# Substitutions in a minibinder against a bacterial IS200/IS605 family transposase

Target, an IS200/IS605 family transposase: MKPGVFTQLYVQLVFAVQNRENLLRNDLRPRIFEYISGIITSLKQKPIIVNGVSDHVHIFYGMNPTISVSDTVYEIKRGSSLFINNNRLIPGKFLWQEGYGGFTYSKSQIERVFNYIKNQEIHHTRKSFREEYMDILEKTLTDYDPRFLFEFYDPIP

Starting binder: QSFFKNSKKGQIYRALARQLINVFSGEPEEEVLRELEDIARNGKSPEVREVAREAARIVREKMRQ

Predicted structure:
């Protein structure tokens, strides 16, 4: 169902496992990422791709403008951590790192961002999470409309 | 020079700075500060440098506690 508003915002979220631990084993990722995609759908957002590696995730979705990005992140982290812990997918208690990277894109950028995120699973990439995060940050800060970023990020006490 | 009052830009840069700090959270605070100060001086863009400067300021304030 299309929203009645034609401003299309597309959001990438990036966040890590607490302490950047390598807890997201390859065999677990399809289950966890599918679950995250289900949370996004349940919030009436449009999931585009959820991907990641052992210590962090990339979530790309079409934003429902009636639900804030901060609320979406909260529900994704809460629901996915409960899923992981209740099903004992890893030893011990799973926690996401506090905070997240959030970035917005226009419709014309969807395919480029989708392919960027899809390729995160390609082996032989030597970028650390730090290097990858800085590249995303730099591109966002130099190529974005500040008004989209301001709409995207809610001030949090 | 990081006088971000309660403007939306300032709030976003502070949030990005806090998230940048969390990227380094597995390292000792002194190493985190050195890395943030390096990014603040040598980052690719003025905007990345400004975020890193704010992050460094936050870490320095915490280390005083």
């Amino acid at each position: 169902m299309k929203p009645g508003v034609f401003t299309q915002l597309y959001v990438q979220l990036v966040f890590a496992v607490q302490n950047r631990e390598n807890l997201l084993r390859n065999d677990l990722r399809p289950r966890i990422f599918e679950y995250i995609s289900g949370i996004i759908t349940s919030l009436k957002q449009k999931p585009i791709i959820v991907n990641g590696v052992s210590d962090h995730v990339h979530i790309f979705y079409g934003m429902n403008p009636t639900i804030s990005v901060s609320d979406t992140v909260y529900e994704i982290k809460r629901g996915s951590s409960l899923f992981i812990n209740n099903n004992r997918l890893i030893p011990g208690k799973f926690l996401w790192q506090e905070g997240y990277g959030g970035f917005t894109y226009s419709k014309s950028q969807i395919e480029r961002v989708f392919n960027y995120i899809k390729n995160q699973e390609i082996h032989h990439t030597r970028k650390s999470f730090r290097e990858e995060y800085m590249d995303i940050l730099e591109k966002t800060l130099t190529d974005y409309d500040p008004r989209f970023l301001f709409e995207f990020y809610d001030p949090i006490p | 020079q990081s006088f971000f009052k309660n403007s939306k830009k300032g709030q976003i840069y502070r949030a990005l700075a806090r998230q940048l700090i969390n990227v380094f959270s597995g390292e000792p605070e002194e190493e985190v500060l050195r890395e943030l100060e390096d990014i603040a001086r040598n980052g690719k863009s003025p905007e990345v440098r400004e975020v890193a400067r704010e992050a460094a300021r936050i870490v320095r304030e915490k280390m005083r506690q």

All structures and binding outcomes here are predictions, with no experimental measurements behind them.

## 1. A15→W

In the A15→W mutant, predicted recognition of the target is poorer than in the parent, here the starting design. A15, in binder helix 1, rests against target Y153, whereas the tryptophan mutant cannot be placed reliably on the target. An indole is probably too bulky for a space that suits a methyl group.

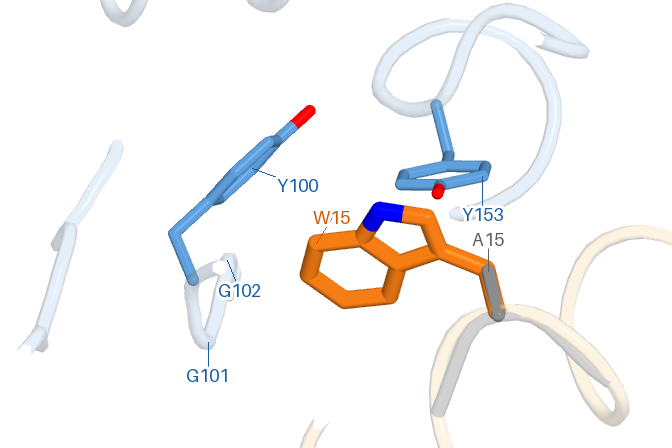
A15→W laid onto the parent's pose, with the old side chain in gray, the new one in orange and target Y100, G101, G102 and Y153 in blue. Only one of the repeated predictions is pictured each time, with dashes for its possible hydrogen bonds; some don't hold up in repeat predictions, and the text doesn't count them.

## 2. F24→G

Once F24→G is introduced, binding is expected to decrease relative to the parent. F24, in binder helix 1, lies against target R130, and without it no dependable binding mode emerges. Glycine removes the ring and favors helices poorly, so either lost packing or a looser helix could be responsible.

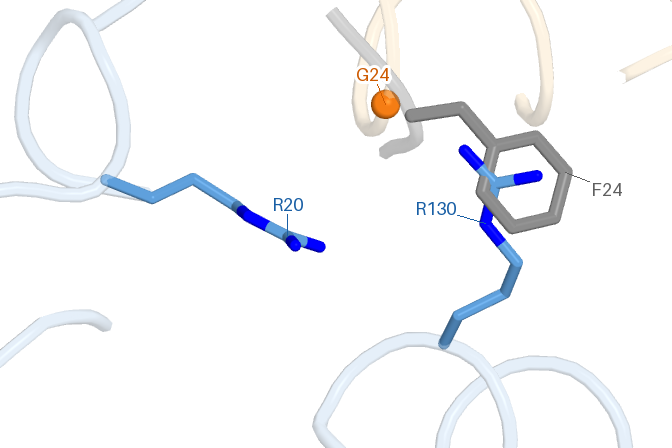
F24→G beside target R20 and R130.

## 3. E35→K

The E35→K substitution reduces predicted affinity for the target. E35, in binder helix 2, only grazes target R130, yet the mutant's placement becomes uncertain. Charges act beyond direct contact, and a lysine near this arginine plausibly turns attraction into repulsion.

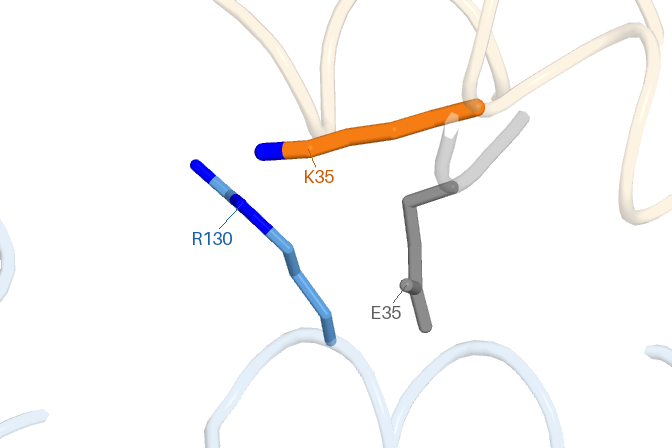
E35→K beside target R130.

## 4. K8→R

Were the binder to take on K8→R, the predicted result would be essentially no change in binding. Both side chains reach from binder helix 1 to target F150, as might be expected of two long, positively charged residues. Binder N22 and S25 gain contacts with target G99 and E98, respectively, without evident benefit. The parent keeps K8.

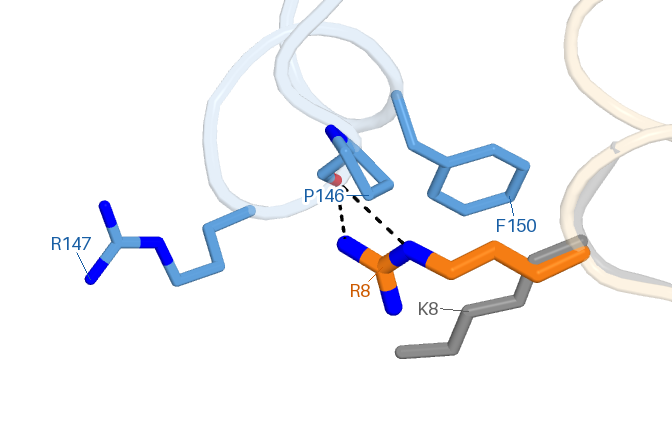
K8→R with target P146, R147 and F150, the parent laid onto the mutant's pose.

## 5. L20→E

With L20→E in place, the binder is predicted to underperform the parent. L20, in binder helix 1, nestles against Y133 and M134 on a target helix, while the glutamate mutant yields no convincing complex. The likely cost is burying a carboxylate on a hydrophobic surface.

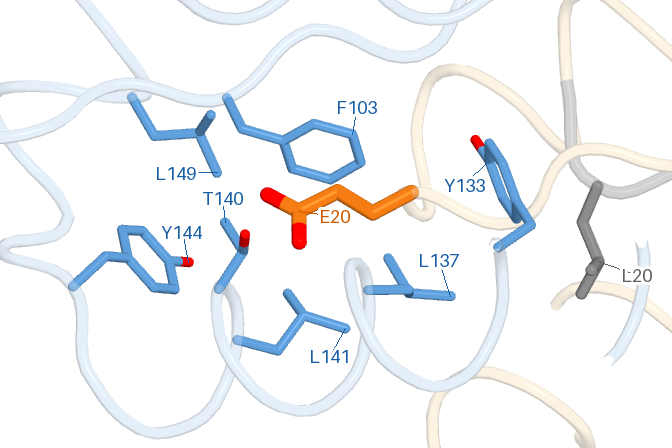
L20→E laid onto the parent's pose, among target residues including F103, Y133, L137 and L141.

## 6. Q19→A

In the Q19→A mutant, computed recognition of the target is poorer. Q19, in binder helix 1, lightly brushes target Y100, G101, G102, Y133 and Y153. With alanine, the bound arrangement is uncertain, which suggests that glutamine's reach or its amide matters more than those faint contacts imply.

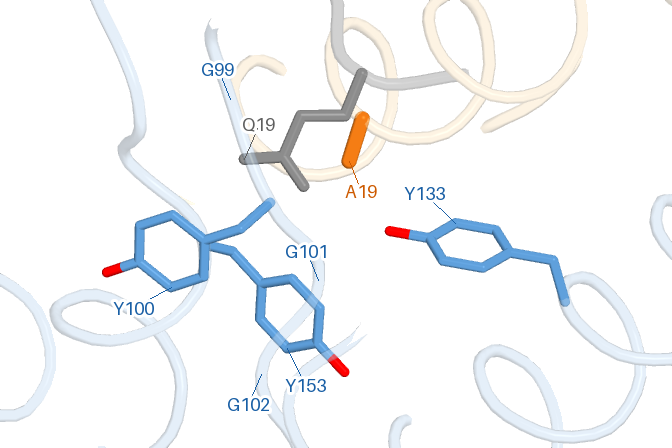
Q19→A with target G99, Y100, G101, G102, Y133 and Y153.

## 7. N22→S

Once N22→S is introduced, binding is expected to increase relative to the parent. N22, in binder helix 1, skims target G99, and serine makes similarly light contact along target E98, G99 and Y100. Elsewhere, binder I39 gains packing against target R130. A smaller polar residue may sit more easily beside this target loop, though such weak contacts do not settle the cause. This mutant becomes the parent.

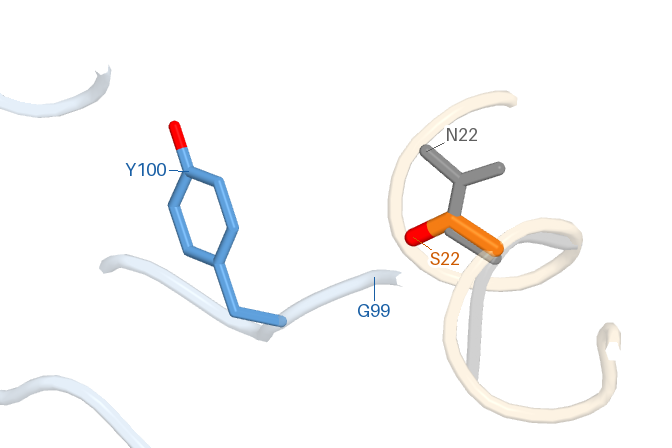
N22→S with target G99 and Y100, the earlier binder laid onto the mutant's pose.

## 8. F24→W and E47→F

Together, F24→W and E47→F greatly reduce predicted affinity. In the parent, F24 lies against target R20 and R130, and E47, in binder helix 3, leans on target L141. The double mutant has no well-defined position on the target. Tryptophan may crowd its site, and phenylalanine removes a charge, but this mutant cannot separate their effects. Neither is kept.

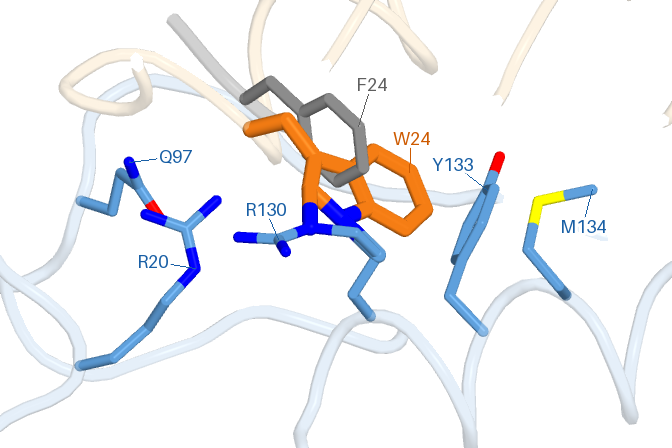
F24→W with target R20, Q97, R130, Y133 and M134.

## 9. Q19→N

Were the binder to take on Q19→N, the result would be a large loss of predicted binding. In the current parent, Q19 lies across the target strand at G101 and G102, hydrogen bonding to the G102 backbone and to target Y133. The mutant gives no reliable complex. Asparagine keeps the amide but is one methylene shorter, probably too short to reach these partners.

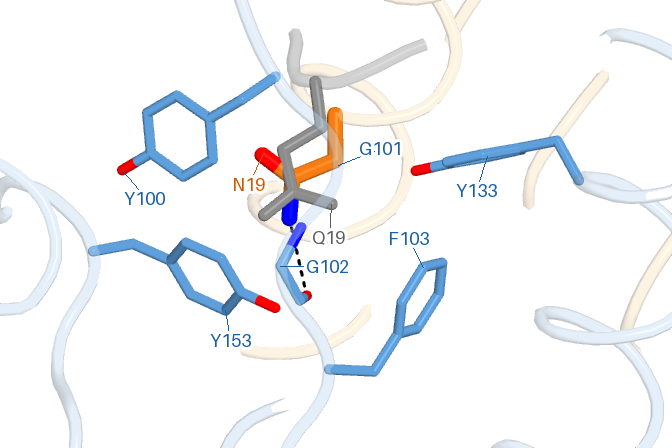
Q19→N with target Y100, G101, G102, F103, Y133 and Y153.

## 10. G26→S

With G26→S in place, the binder is predicted to outbind the parent. G26, in the loop after binder helix 1, has marginal contact with target N19 and Q97, and serine makes no persistent contact with the target. The contacts do not explain the gain, although serine might make the loop less flexible. G26→S joins N22→S in the parent.

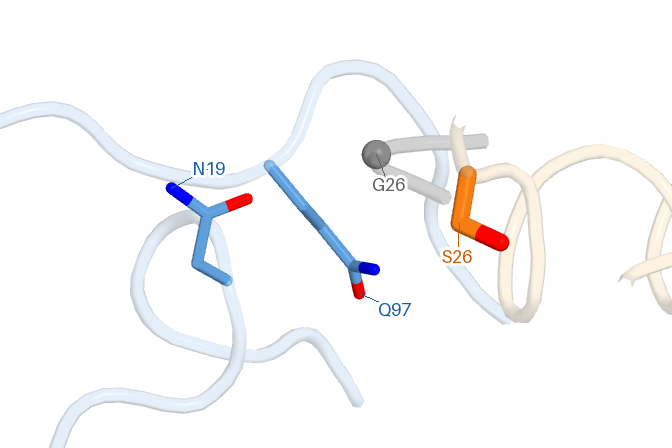
G26→S near target N19 and Q97.

## 11. Q19→M

In the Q19→M mutant, predicted recognition of the target is far poorer. Binder Q19 hydrogen bonds to target Y133 and the backbone of target G102, whereas the methionine mutant cannot be positioned with any certainty. Methionine has a similar reach but no amide. Taken with alanine and asparagine, it suggests that this site needs both length and hydrogen bonding.

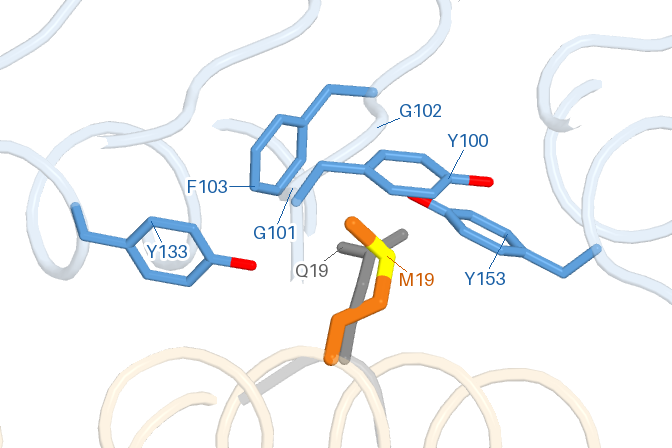
Q19→M laid onto the parent's pose, with target residues including G101, G102 and Y133.

## 12. E35→A and S45→N

Once E35→A and S45→N are combined, binding is expected to fall sharply relative to the parent. Binder E35 lightly touches target R20 and R130, and alanine retains only the faint R130 contact. Binder loop residue S45 rests on target E138, and asparagine keeps that contact while adding a hydrogen bond to target T142.

Elsewhere, target R130 gains a salt bridge with binder E27 but loses its bridge to binder D38 and its packing with binder I39. Binder Q19 also stops packing against target G102. These losses may outweigh the new bonds, but neither substitution can be blamed alone. The parent is unchanged.

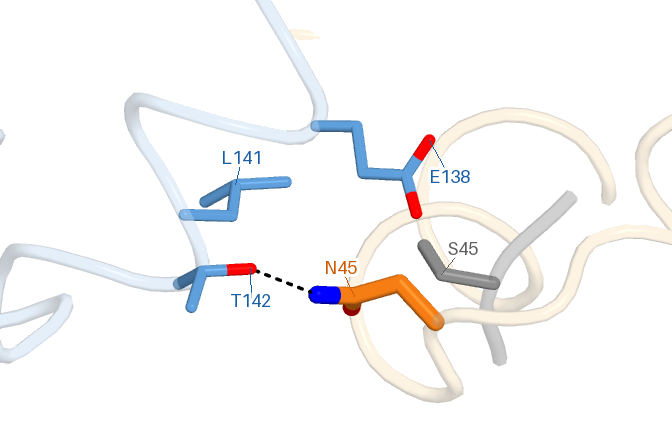
S45→N with target E138, L141 and T142.

## 13. V23→L

The V23→L substitution strongly reduces modelled affinity. V23, in binder helix 1, fits against target Y100, F129 and Y133, while its backbone hydrogen bonds to target Q97. Leucine keeps all of these except F129. Binder Q19 loses its packing with target G102 and its hydrogen bond to target Y133, and binder D38 loses its salt bridge to target R130. The longer side chain may wedge the helix out of its close fit.

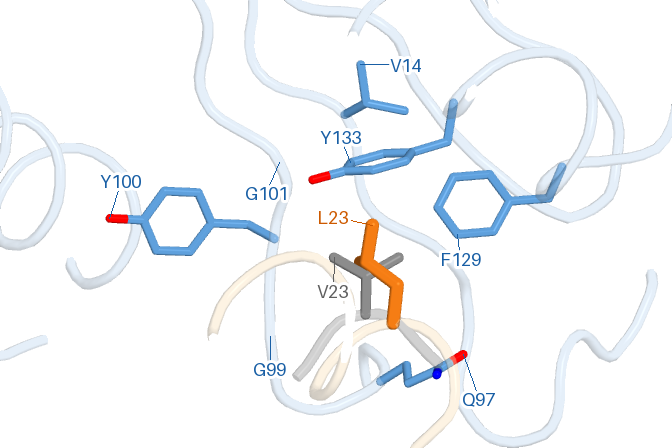
V23→L among target residues including Q97, Y100, F129 and Y133.

## 14. I12→V and I39→E

Were the binder to take on I12→V and I39→E, the predicted result would be improved binding. In binder helix 1, valine preserves isoleucine's contacts with target L149 and F150. In binder helix 2, glutamate still lies against target R130 and M134 and adds a salt bridge to R130. Binder K8 and K9 also gain contacts with target R147 and P146, respectively.

The new charge pair is a plausible contributor, but the smaller valine might also let helix 1 settle closer, and neither is tested alone. Both are carried into the new parent.

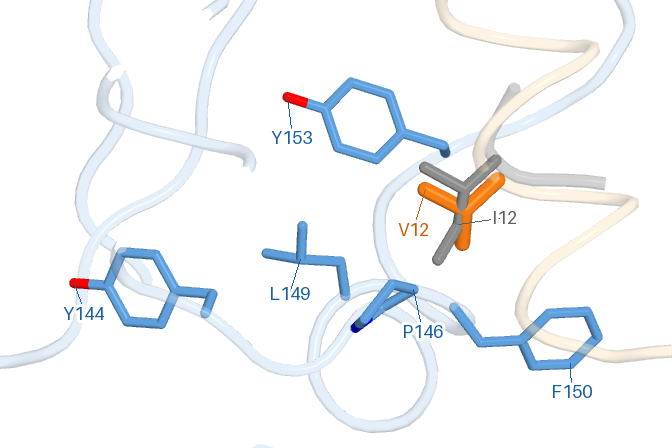
I12→V with target Y144, P146, L149, F150 and Y153.

## 15. E47→F

With E47→F in place, the binder is predicted to underperform the parent by a wide margin. Binder E47 rests against target L141, but the phenylalanine mutant finds no trustworthy binding mode. That contact does not explain the loss, since leucine is ordinarily a good neighbor for an aromatic ring. Bulk or the missing charge may be responsible. E47→F could therefore account for mutant 8, leaving the effect of F24→W unknown.

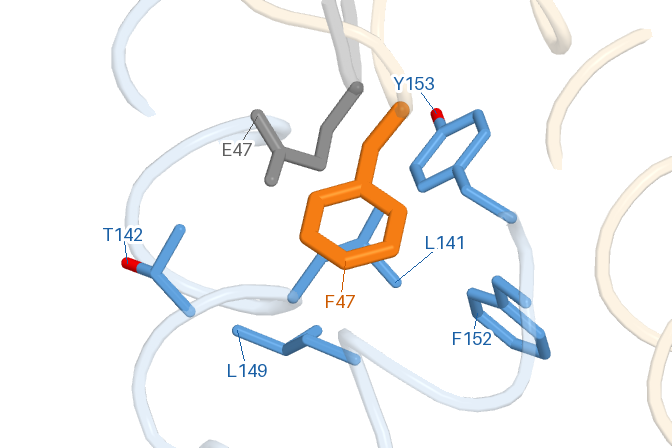
E47→F with target L141, T142, L149, F152 and Y153.

## 16. L16→Y

In the L16→Y mutant, computed recognition of the target is much poorer. L16, in binder helix 1, sits against target L137, L141 and Y153. Tyrosine keeps these and also reaches target F103, T140 and L149, while binder V12 picks up target Y144. However, binder K8, K9 and Q19 lose their packing with target R147, P146 and G102, respectively. The large ring seems to gain local contact at the expense of the fit along the helix.

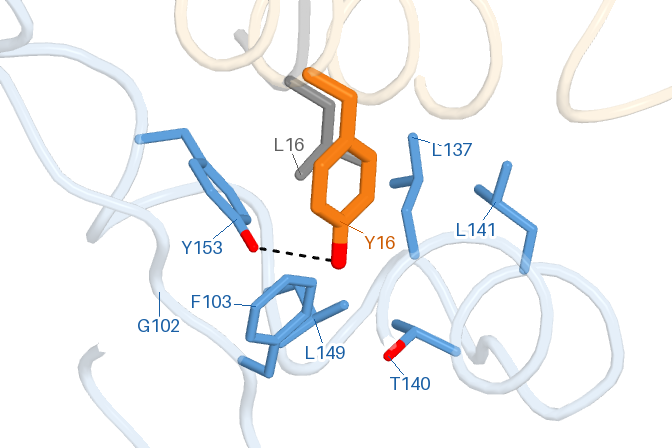
L16→Y among target residues including F103, L137, L141 and Y153.

## 17. V23→L

Once V23→L is introduced again, now alongside V12 and E39, binding is expected to drop steeply relative to the parent. Leucine again keeps target Q97, Y100 and Y133 but loses F129. Binder K8, K9 and Q19 give up the same contacts as in mutant 16. Binder R18 and V51 gain target I156 and L137, respectively, while binder K44 approaches the like charge of target K127. Lost packing at target F129 and G102 recurs in both backgrounds, pointing to a poor fit for leucine itself.

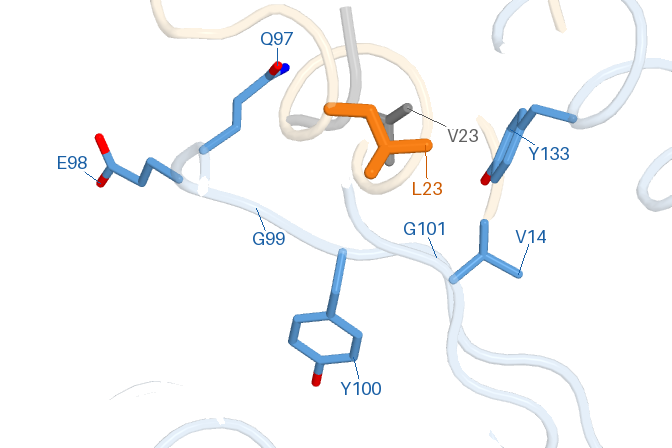
V23→L among target residues including V14, Q97, Y100 and Y133.

## 18. L16→V

The L16→V substitution reduces predicted affinity. Valine still meets target L137 and Y153 but no longer reaches target L141. Binder K9, Q19 and V48 also lose packing with target P146, G102 and L137, respectively. Valine probably underfills a site that tyrosine overfills, and the parent keeps leucine.

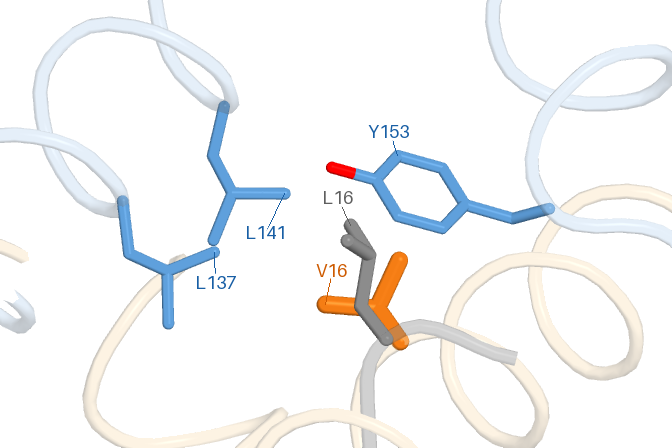
L16→V with target L137, L141 and Y153.

## The best design

Mutant 14 is the best overall, with far better predicted binding than the starting design and a confidently modelled interface. It carries I12→V, N22→S, G26→S and I39→E.

Final binder: QSFFKNSKKGQVYRALARQLISVFSSEPEEEVLRELEDEARNGKSPEVREVAREAARIVREKMRQ

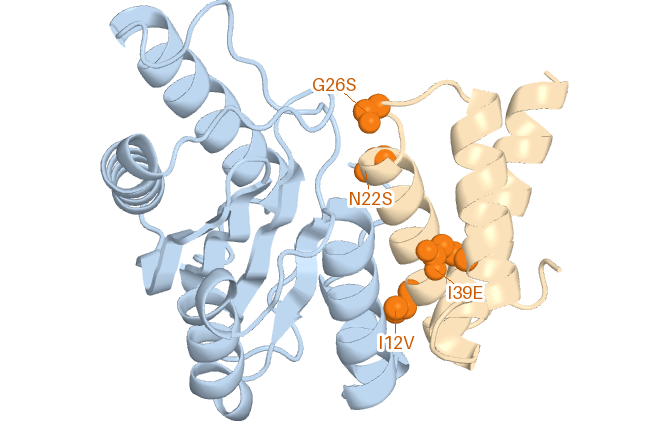
The whole final complex, with the target in pale blue, the binder in pale orange and the side chains that differ from the start as orange spheres.

## What this target wants from a binder

The predictions favor a closely fitted helix 1 with side chains of the appropriate size. Binder A15 stays small against target Y153, L16 and L20 cover the hydrophobic face formed by target Y133, M134, L137 and L141, and V23 fits among target Y100, F129 and Y133. The ring of binder F24 covers target R130 and M134. At binder position 19, glutamine is favored over every replacement tried, apparently because its amide reaches target Y133 and the G102 backbone.

Around target R130, the predictions favor acidic side chains, with binder E35, D38 and E39 all forming salt bridges to it, although E39 is tested only together with V12. Serine is favored at binder positions 22 and 26 despite little direct contact, and position 8 accepts lysine or arginine.

On the binder, the predictions argue against the bulky aromatics tried at 15, 16 and 47, valine at 16, leucine at 23, glycine at 24, a negative charge at 20 and a positive charge at 35. Extra local contacts do not ensure better predicted binding, particularly when Q19 loses its fit against the target strand.